# Substitutions in a minibinder against a phage head-tail connector protein

Target, the phage gp6-like head-tail connector protein from an unclassified Sulfitobacter: MEIMDEIAPAVTVEDFLAATHMPEGDAADRFAIEMALSAAEAMVTTATGRPLSERLCRFELPAGWATWSVPVLPVSSVEMVEAQNILGAWVELGAVAVLRDAYSAPVVELVPVTASRLRITVKAGYAENPLPQLRQAVILLAKEWFEAGIAVEDQGKLELSFGALRLIKQVRYRPAAQFGWVG

Starting binder, 70 residues: DDDDDEELLEEIREAFKEFRELFKRFKRFRRGSSGSDDSDDRYRRFRRQARPLMRKLERLYLRFIRRDDD

Predicted structure:
Amino acid sequence: MEIMDEIAPAVTVEDFLAATHMPEGDAADRFAIEMALSAAEAMVTTATGRPLSERLCRFELPAGWATWSVPVLPVSSVEMVEAQNILGAWVELGAVAVLRDAYSAPVVELVPVTASRLRITVKAGYAENPLPQLRQAVILLAKEWFEAGIAVEDQGKLELSFGALRLIKQVRYRPAAQFGWVG
Amino acid sequence: DDDDDEELLEEIREAFKEFRELFKRFKRFRRGSSGSDDSDDRYRRFRRQARPLMRKLERLYLRFIRRDDD
């Protein structure tokens, strides 16, 4: 998955400080928190398949599938389908895709094309009101990563990310297996 | 798999220690210089050094979360 546009953070430093009740800190603290939040959002997005805000996501896949289970949800639209020609260039295809089950288990139905590979761009992620577990997981991870050392107490070795892990597993999207049928 | 979990947790702990030491140097170095333009270079240097550690933590956490996947 390649994200095609620049994305505003789903959790700001101000949101983080309010939620964790941490001291505001100096400019260096805020910069490090910002970095931790960015990394935590990327990880939660990848782990759950649920982008916290809308973005254009591009996927490269082999040709020959009649349906493609999109590995992210929700998907509001299929923006572009491209086929790789014999010269290796990407050529946009016309109306070859139908999106189904956009908010539950997004599937793109494809007409057969003669190509080695396809590239599909979708608009994916929550336009508003992402699942609360997503924002909370980002906050918990960023706090753990910023506070470096609190989360690595030797007492249990298991306290690391328990809250964030639970939230992620609670809401993970697991797309259906892919199948290509010809005939 | 218990040994793999222990090794993964150890890698995460080491990455945290590296980030913490980098951050301590970042904060201490600011006080030692009151030059205005040096501030931008200090932040760029910290970002350049911290980014690989953040990406490493990201990868290690994903491995940890997915270890129960079959």

The site is largely helical. One end has target A28, F31, A32 and M35, bordered by acidic D26 and D29. A mostly nonpolar stretch continues through target A39, M43, L141, W145, L160 and L165, with basic K169, R172 and R174 at the far end. The binder covers it with two helices and an acidic tail.

All structures and binding effects here are computational predictions, and none is a laboratory measurement. Each mutant is compared with the parent sequence, meaning the best design up to that point.

## E58->A

The E58->A change is predicted to be neutral for binding. In the binder's second helix, alanine touches target M43 just as glutamate does. Binder M54 gains target A36, while binder Y61 loses target M43. The carboxylate seems dispensable, but the tie leaves the parent sequence in place.

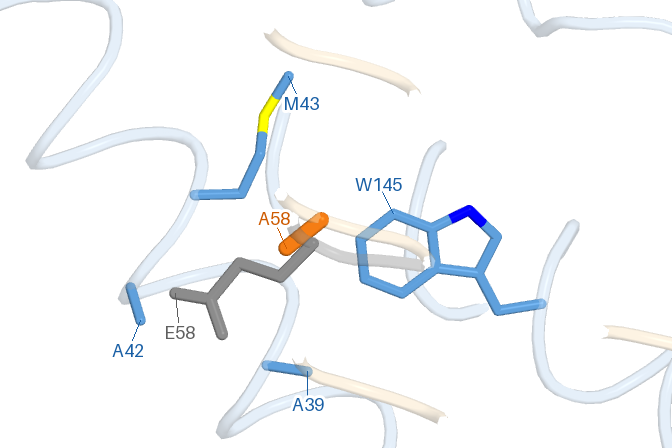
E58->A near target A39, A42 and M43, with the old side chain gray, the new one orange and target residues blue. These views use one predicted model apiece and draw its polar contacts as dashes; only those that persist from model to model count as bonds in the text.

## F16->Y

Set against the parent sequence, the F16->Y mutant is indistinguishable in predicted binding. F16, in the first helix, lies against target W145, A148 and L160. Tyrosine retains W145 and A148, trades L160 for L158 and hydrogen-bonds to target E144. The new bond may only repay the cost of taking a hydroxyl out of water. F16 stays.

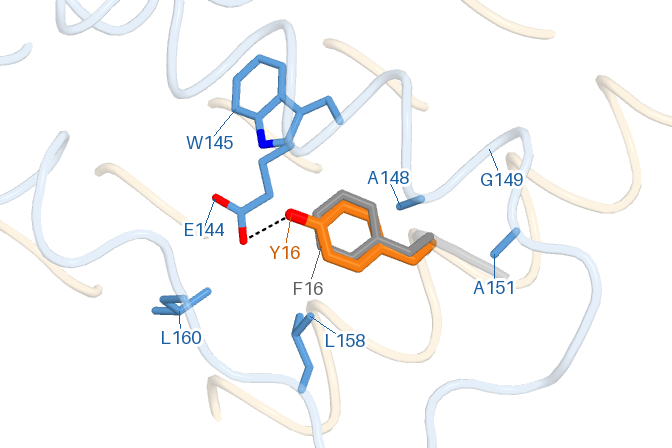
F16->Y among target E144, W145, A148, L158 and L160.

## M54->I

In this model, M54->I appears to leave the binder worse at binding the target. Either side chain reaches target A39 from the second helix, but the mutant loses contacts between binder F23 and target A28, and between binder A50 and target M35. Isoleucine branches right beside the backbone, which may disturb how the helix sits. It is not kept.

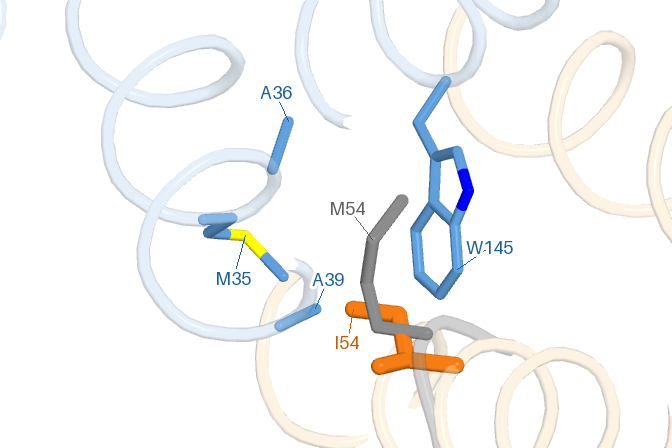
M54->I beside target M35, A36 and A39.

## R30->K

With R30->K applied, binding is expected to be maintained. R30, at the end of the first helix, forms a salt bridge with target D26, whereas lysine only grazes target A27. This peripheral bridge seems worth little, perhaps because binder K27 also pairs with D26. The parent sequence is unchanged.

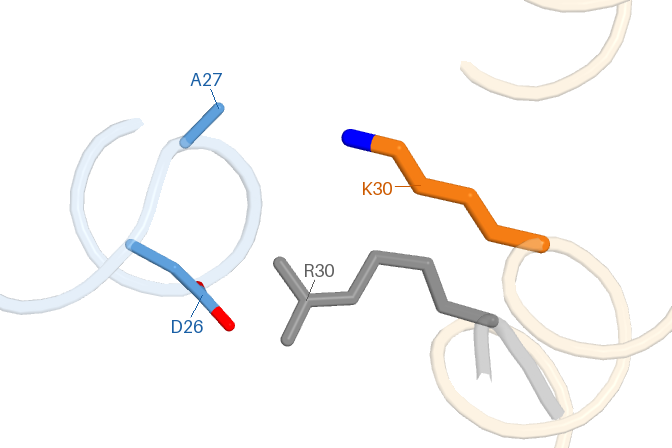
R30->K near target D26 and A27.

## Y43->M

Should Y43->M be made, recognition of the target is predicted to deteriorate. Y43, early in the second helix, rests against target F31 and hydrogen-bonds to the backbone of target A28. Methionine preserves the F31 contact but has no hydroxyl for the bond, so nonpolar contact alone seems insufficient. Y43 stays.

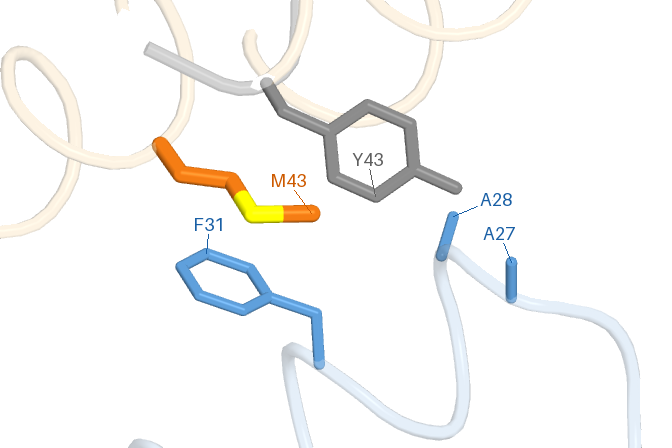
Y43->M beside target A27, A28 and F31.

## D68->Q

Carrying D68->Q, the binder is impaired in predicted binding relative to the parent sequence. D68, in the tail, makes a salt bridge with target K169, which neutral glutamine merely brushes. Removing a negative charge beside this basic patch is the likely cost, and the substitution is dropped.

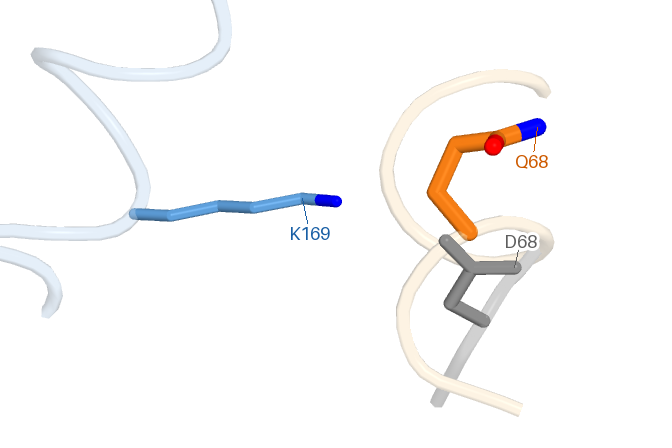
D68->Q next to target K169.

## F46->I

The F46->I change is predicted to hurt binding. From the second helix, the F46 ring spans target F31, A32 and M35, while isoleucine reaches only F31. Binder F23 moves from target A28 to M35, binder K27 loses its salt bridge with target D26, and binder R47 gains one with target E34. These adjustments apparently cannot replace the broad ring, so F46 stays.

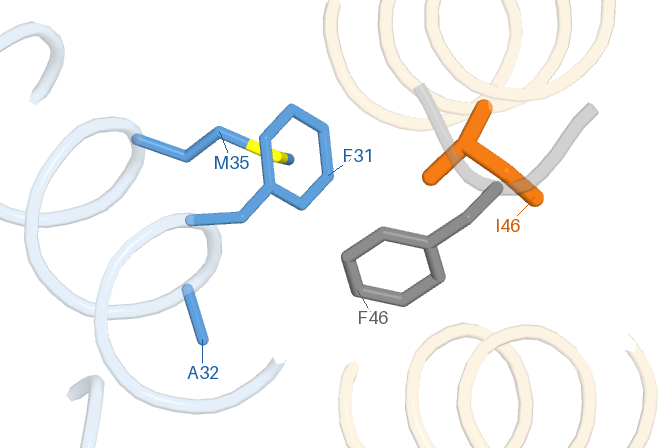
F46->I facing target F31, A32 and M35.

## Y61->E

The Y61->E mutant proves far inferior to the parent sequence in computed binding. Y61, in the second helix, nestles among target M43, L141, W145 and L160 and hydrogen-bonds to target E144 and W145. The mutant has no reliable predicted placement, so its contacts are unknown. Glutamate would probably underfill this nonpolar pocket and bring a like charge near E144. It is rejected.

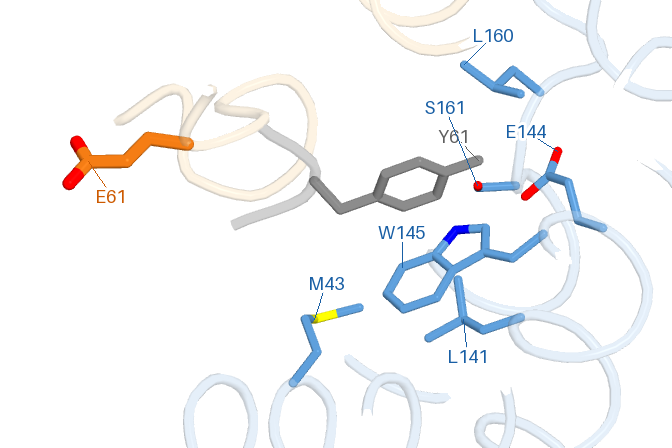
Y61->E, overlaid on the parent sequence's pose, among target M43, L141, E144, W145 and L160.

## I65->R

In this model, I65->R appears to leave the binder far worse at binding the target. Late in the second helix, I65 fits against target M43, L165 and I168. The arginine mutant cannot be positioned with confidence. A long, charged side chain plausibly suits neither this nonpolar patch nor nearby target R172. I65 stays.

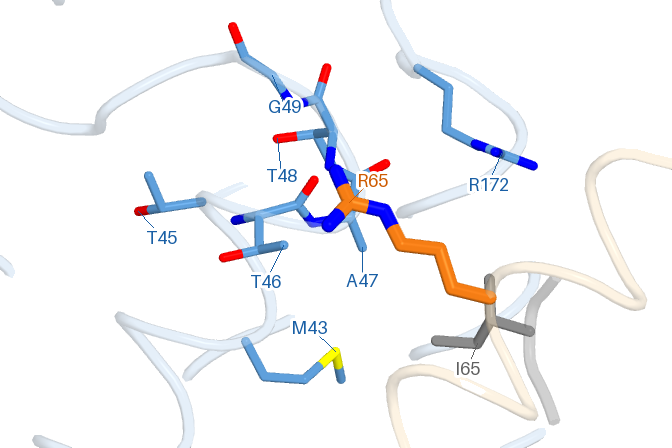
I65->R, overlaid on the parent sequence's pose, near target M43, T46, A47 and R172.

## E58->R

With E58->R applied, predicted binding is reduced. Arginine retains the contact with target M43 and adds target A42, so lost contacts do not explain the result. Since alanine is tolerated, arginine's bulk or positive charge is a likelier cause than the missing glutamate. The mutant is set aside.

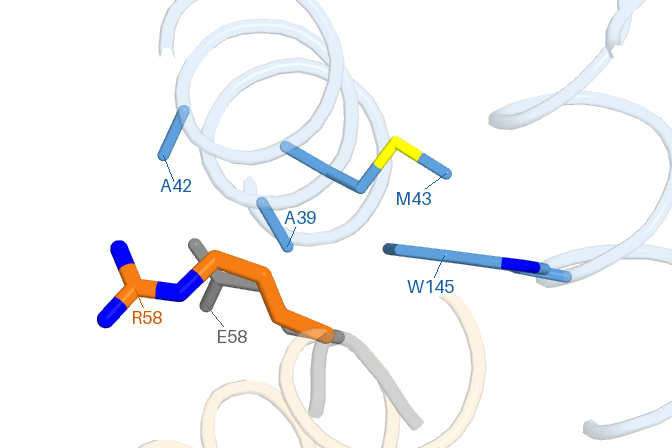
E58->R beside target A39, A42 and M43.

## R20->V

Should R20->V be made, recognition of the target is expected to deteriorate. R20, in the first helix, only skims target A148, and the mutant's placement is too uncertain to interpret. So faint a contact does not explain the loss, though valine's weaker preference for helices may contribute. R20 stays.

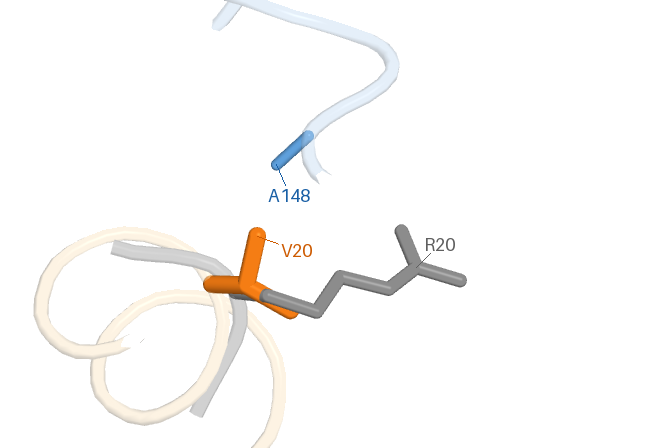
R20->V, overlaid on the parent sequence's pose, near target A148.

## Y43->V

Carrying Y43->V, the binder has poorer predicted binding than the parent sequence. Like methionine, valine touches target F31 but cannot hydrogen-bond to the backbone of target A28. Binder I12 also loses target L160. Both mutants argue for keeping tyrosine, although neither separates the value of its hydroxyl from that of its ring.

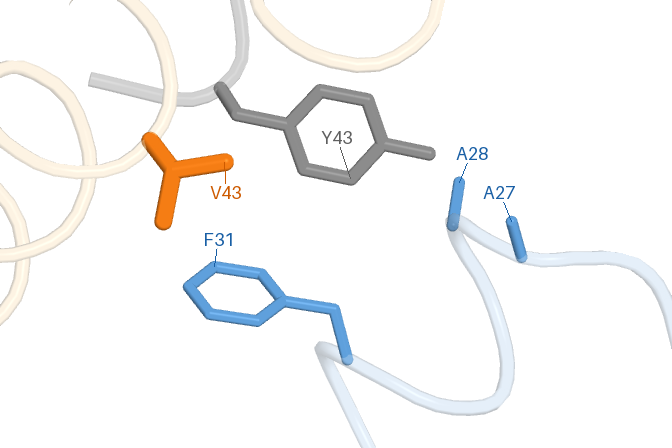
Y43->V beside target A27, A28 and F31.

## Y61->F

The Y61->F change is predicted to hurt binding. Removing only the hydroxyl eliminates the hydrogen bonds to target E144 and W145. The ring still meets target M43 and L141, but exchanges W145 and L160 for L165.

The whole binder also shifts. Binder F16, F19 and K24 gain target S161, W145 and G149, respectively, while binder I12, F16 and F23 lose target L160, A148 and A28. The hydroxyl appears to hold the binder in register, and Y61 stays.

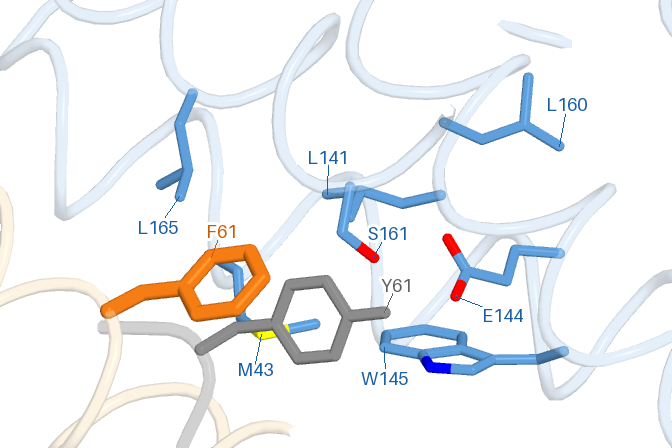
Y61->F among target M43, L141, E144, W145, L160 and L165.

## F16->I

Compared with the parent sequence, the F16->I mutant is far superior in predicted binding. Isoleucine keeps target W145 and exchanges A148 and L160 for L158. Binder F19 now reaches W145 too, and binder R47 meets target M35.

Tyrosine also reaches L158 without benefit, so that contact alone is an unlikely explanation. More plausibly, a compact aliphatic side chain lets the first helix settle better than either ring does. This mutant becomes the parent sequence.

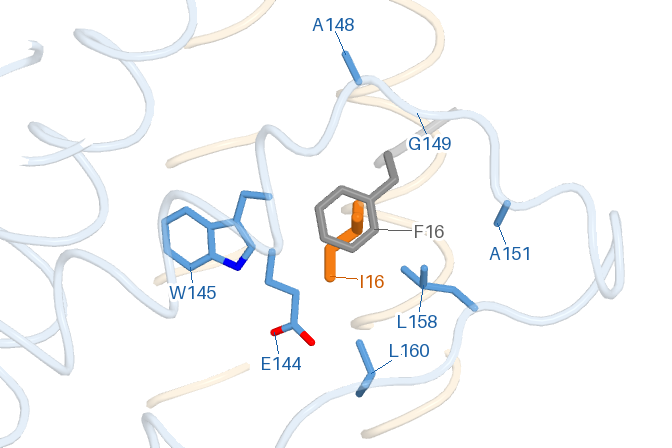
F16->I among target W145, A148, L158 and L160.

## M54->L

In this model, M54->L appears to leave the binder better at binding the target. Methionine touches target A39, whereas leucine covers M35 and A36 as well. Binder I65 gains target R172, and binder F23 loses target A28.

Leucine branches farther from the backbone than its isomer isoleucine, which probably suits both the helix and this shallow, alanine-rich surface. The isoleucine mutant has F16 rather than I16, however, so that comparison is imperfect. L54 joins I16 in the parent sequence.

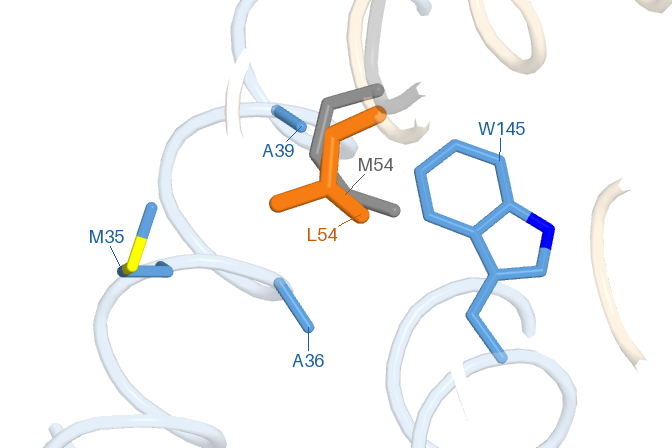
M54->L facing target M35, A36 and A39.

## F26->Y

With F26->Y applied, predicted binding is greatly reduced. Both rings touch target A28 from the first helix, and binder F23 regains that contact. However, binder Y43 loses its contacts with target A27 and A28, including the backbone hydrogen bond. The added hydroxyl may displace Y43, showing how a substitution can do harm through a neighbor. F26 stays.

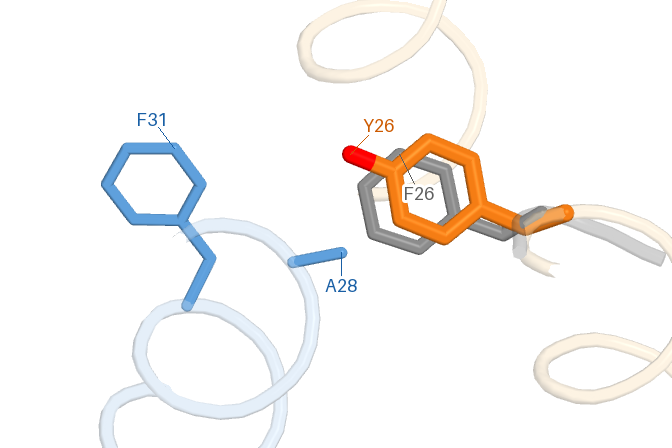
F26->Y near target A28 and F31.

## D70->N

Should D70->N be made, recognition of the target is predicted to continue unaltered. Neither residue makes lasting contact with the target from the tip of the tail, which probably explains why this charge is dispensable. The parent sequence is retained.

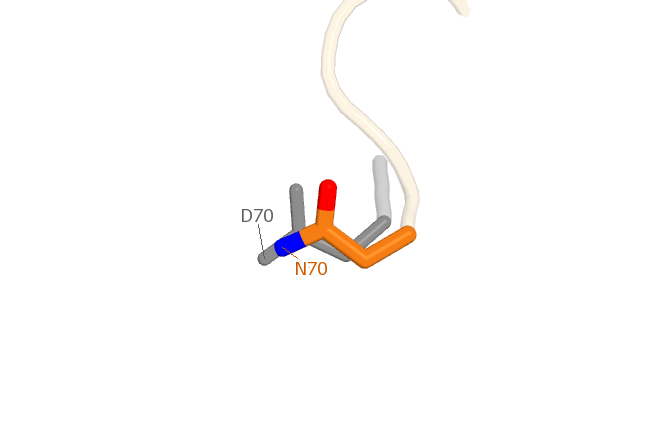
D70->N, with no target residue near enough to be drawn.

## E58->A alongside I16 and L54

Carrying E58->A, the binder is essentially unchanged from the parent sequence in predicted binding. Glutamate now touches target A39 and M43, and alanine keeps only M43. Binder I65 gains target K169, and binder D68 recovers its salt bridge with it. Meanwhile, binder R13, I16 and Y43 lose target L160, E144 and A27, respectively. These changes seem to balance, and E58 stays.

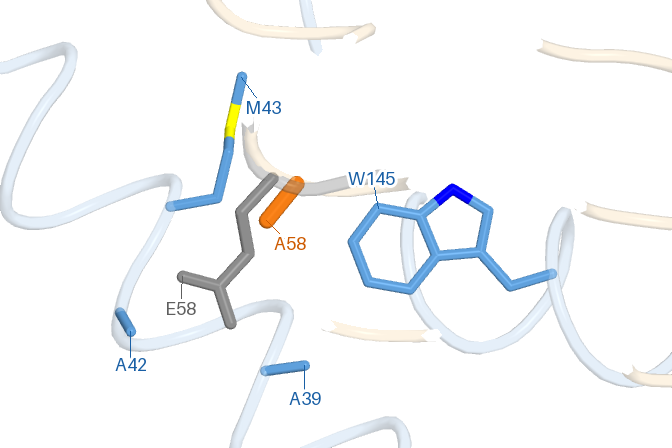
E58->A in the I16 and L54 background, near target A39, A42 and M43.

## The resulting design

The best design carries F16->I and M54->L. Its predicted binding is far better than the starting binder's, and its interface is modelled with confidence.

Final sequence: DDDDDEELLEEIREAIKEFRELFKRFKRFRRGSSGSDDSDDRYRRFRRQARPLLRKLERLYLRFIRRDDD

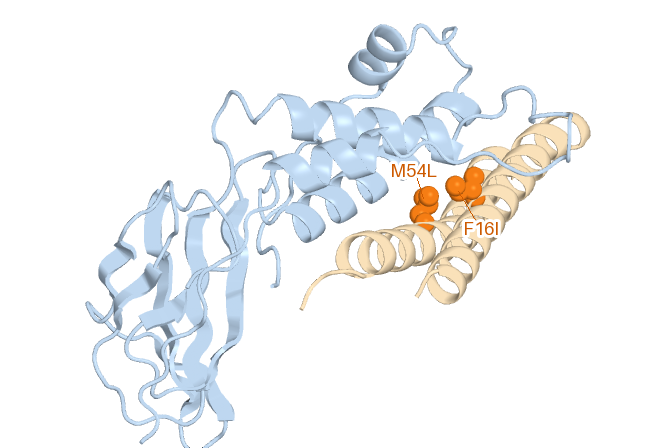
The final complex, with the target pale blue, the binder pale orange and the side chains changed from the start as orange spheres.

## What the target wants from a binder

The predictions favor nonpolar side chains of the right shape, held in register by tyrosine hydrogen bonds. Binder Y61 fills the pocket at target M43, L141 and W145 and bonds to E144 and W145, while binder Y43 lies against target F31 and bonds to the A28 backbone. Binder position 16 does best with isoleucine against target W145 and L158, and position 54 with leucine across target M35, A36 and A39. The models also favor phenylalanine at binder 26 and 46, and isoleucine at 65 against target M43, L165 and I168.

At the edges, they favor keeping binder R20, which in the final model hydrogen-bonds to the backbones of target E144 and E147. They also favor an acidic residue at binder 68, although its salt bridge with target K169 is not present in every model. Lysine at binder 30, alanine at 58 and asparagine at 70 are tolerated without predicted gain.

The predictions argue most strongly against glutamate at binder 61, arginine at 65 and tyrosine at 26. They also disfavor removing the Y61 hydroxyl, replacing Y43 with methionine or valine, and placing arginine at 58, valine at 20, or isoleucine at 46 or 54.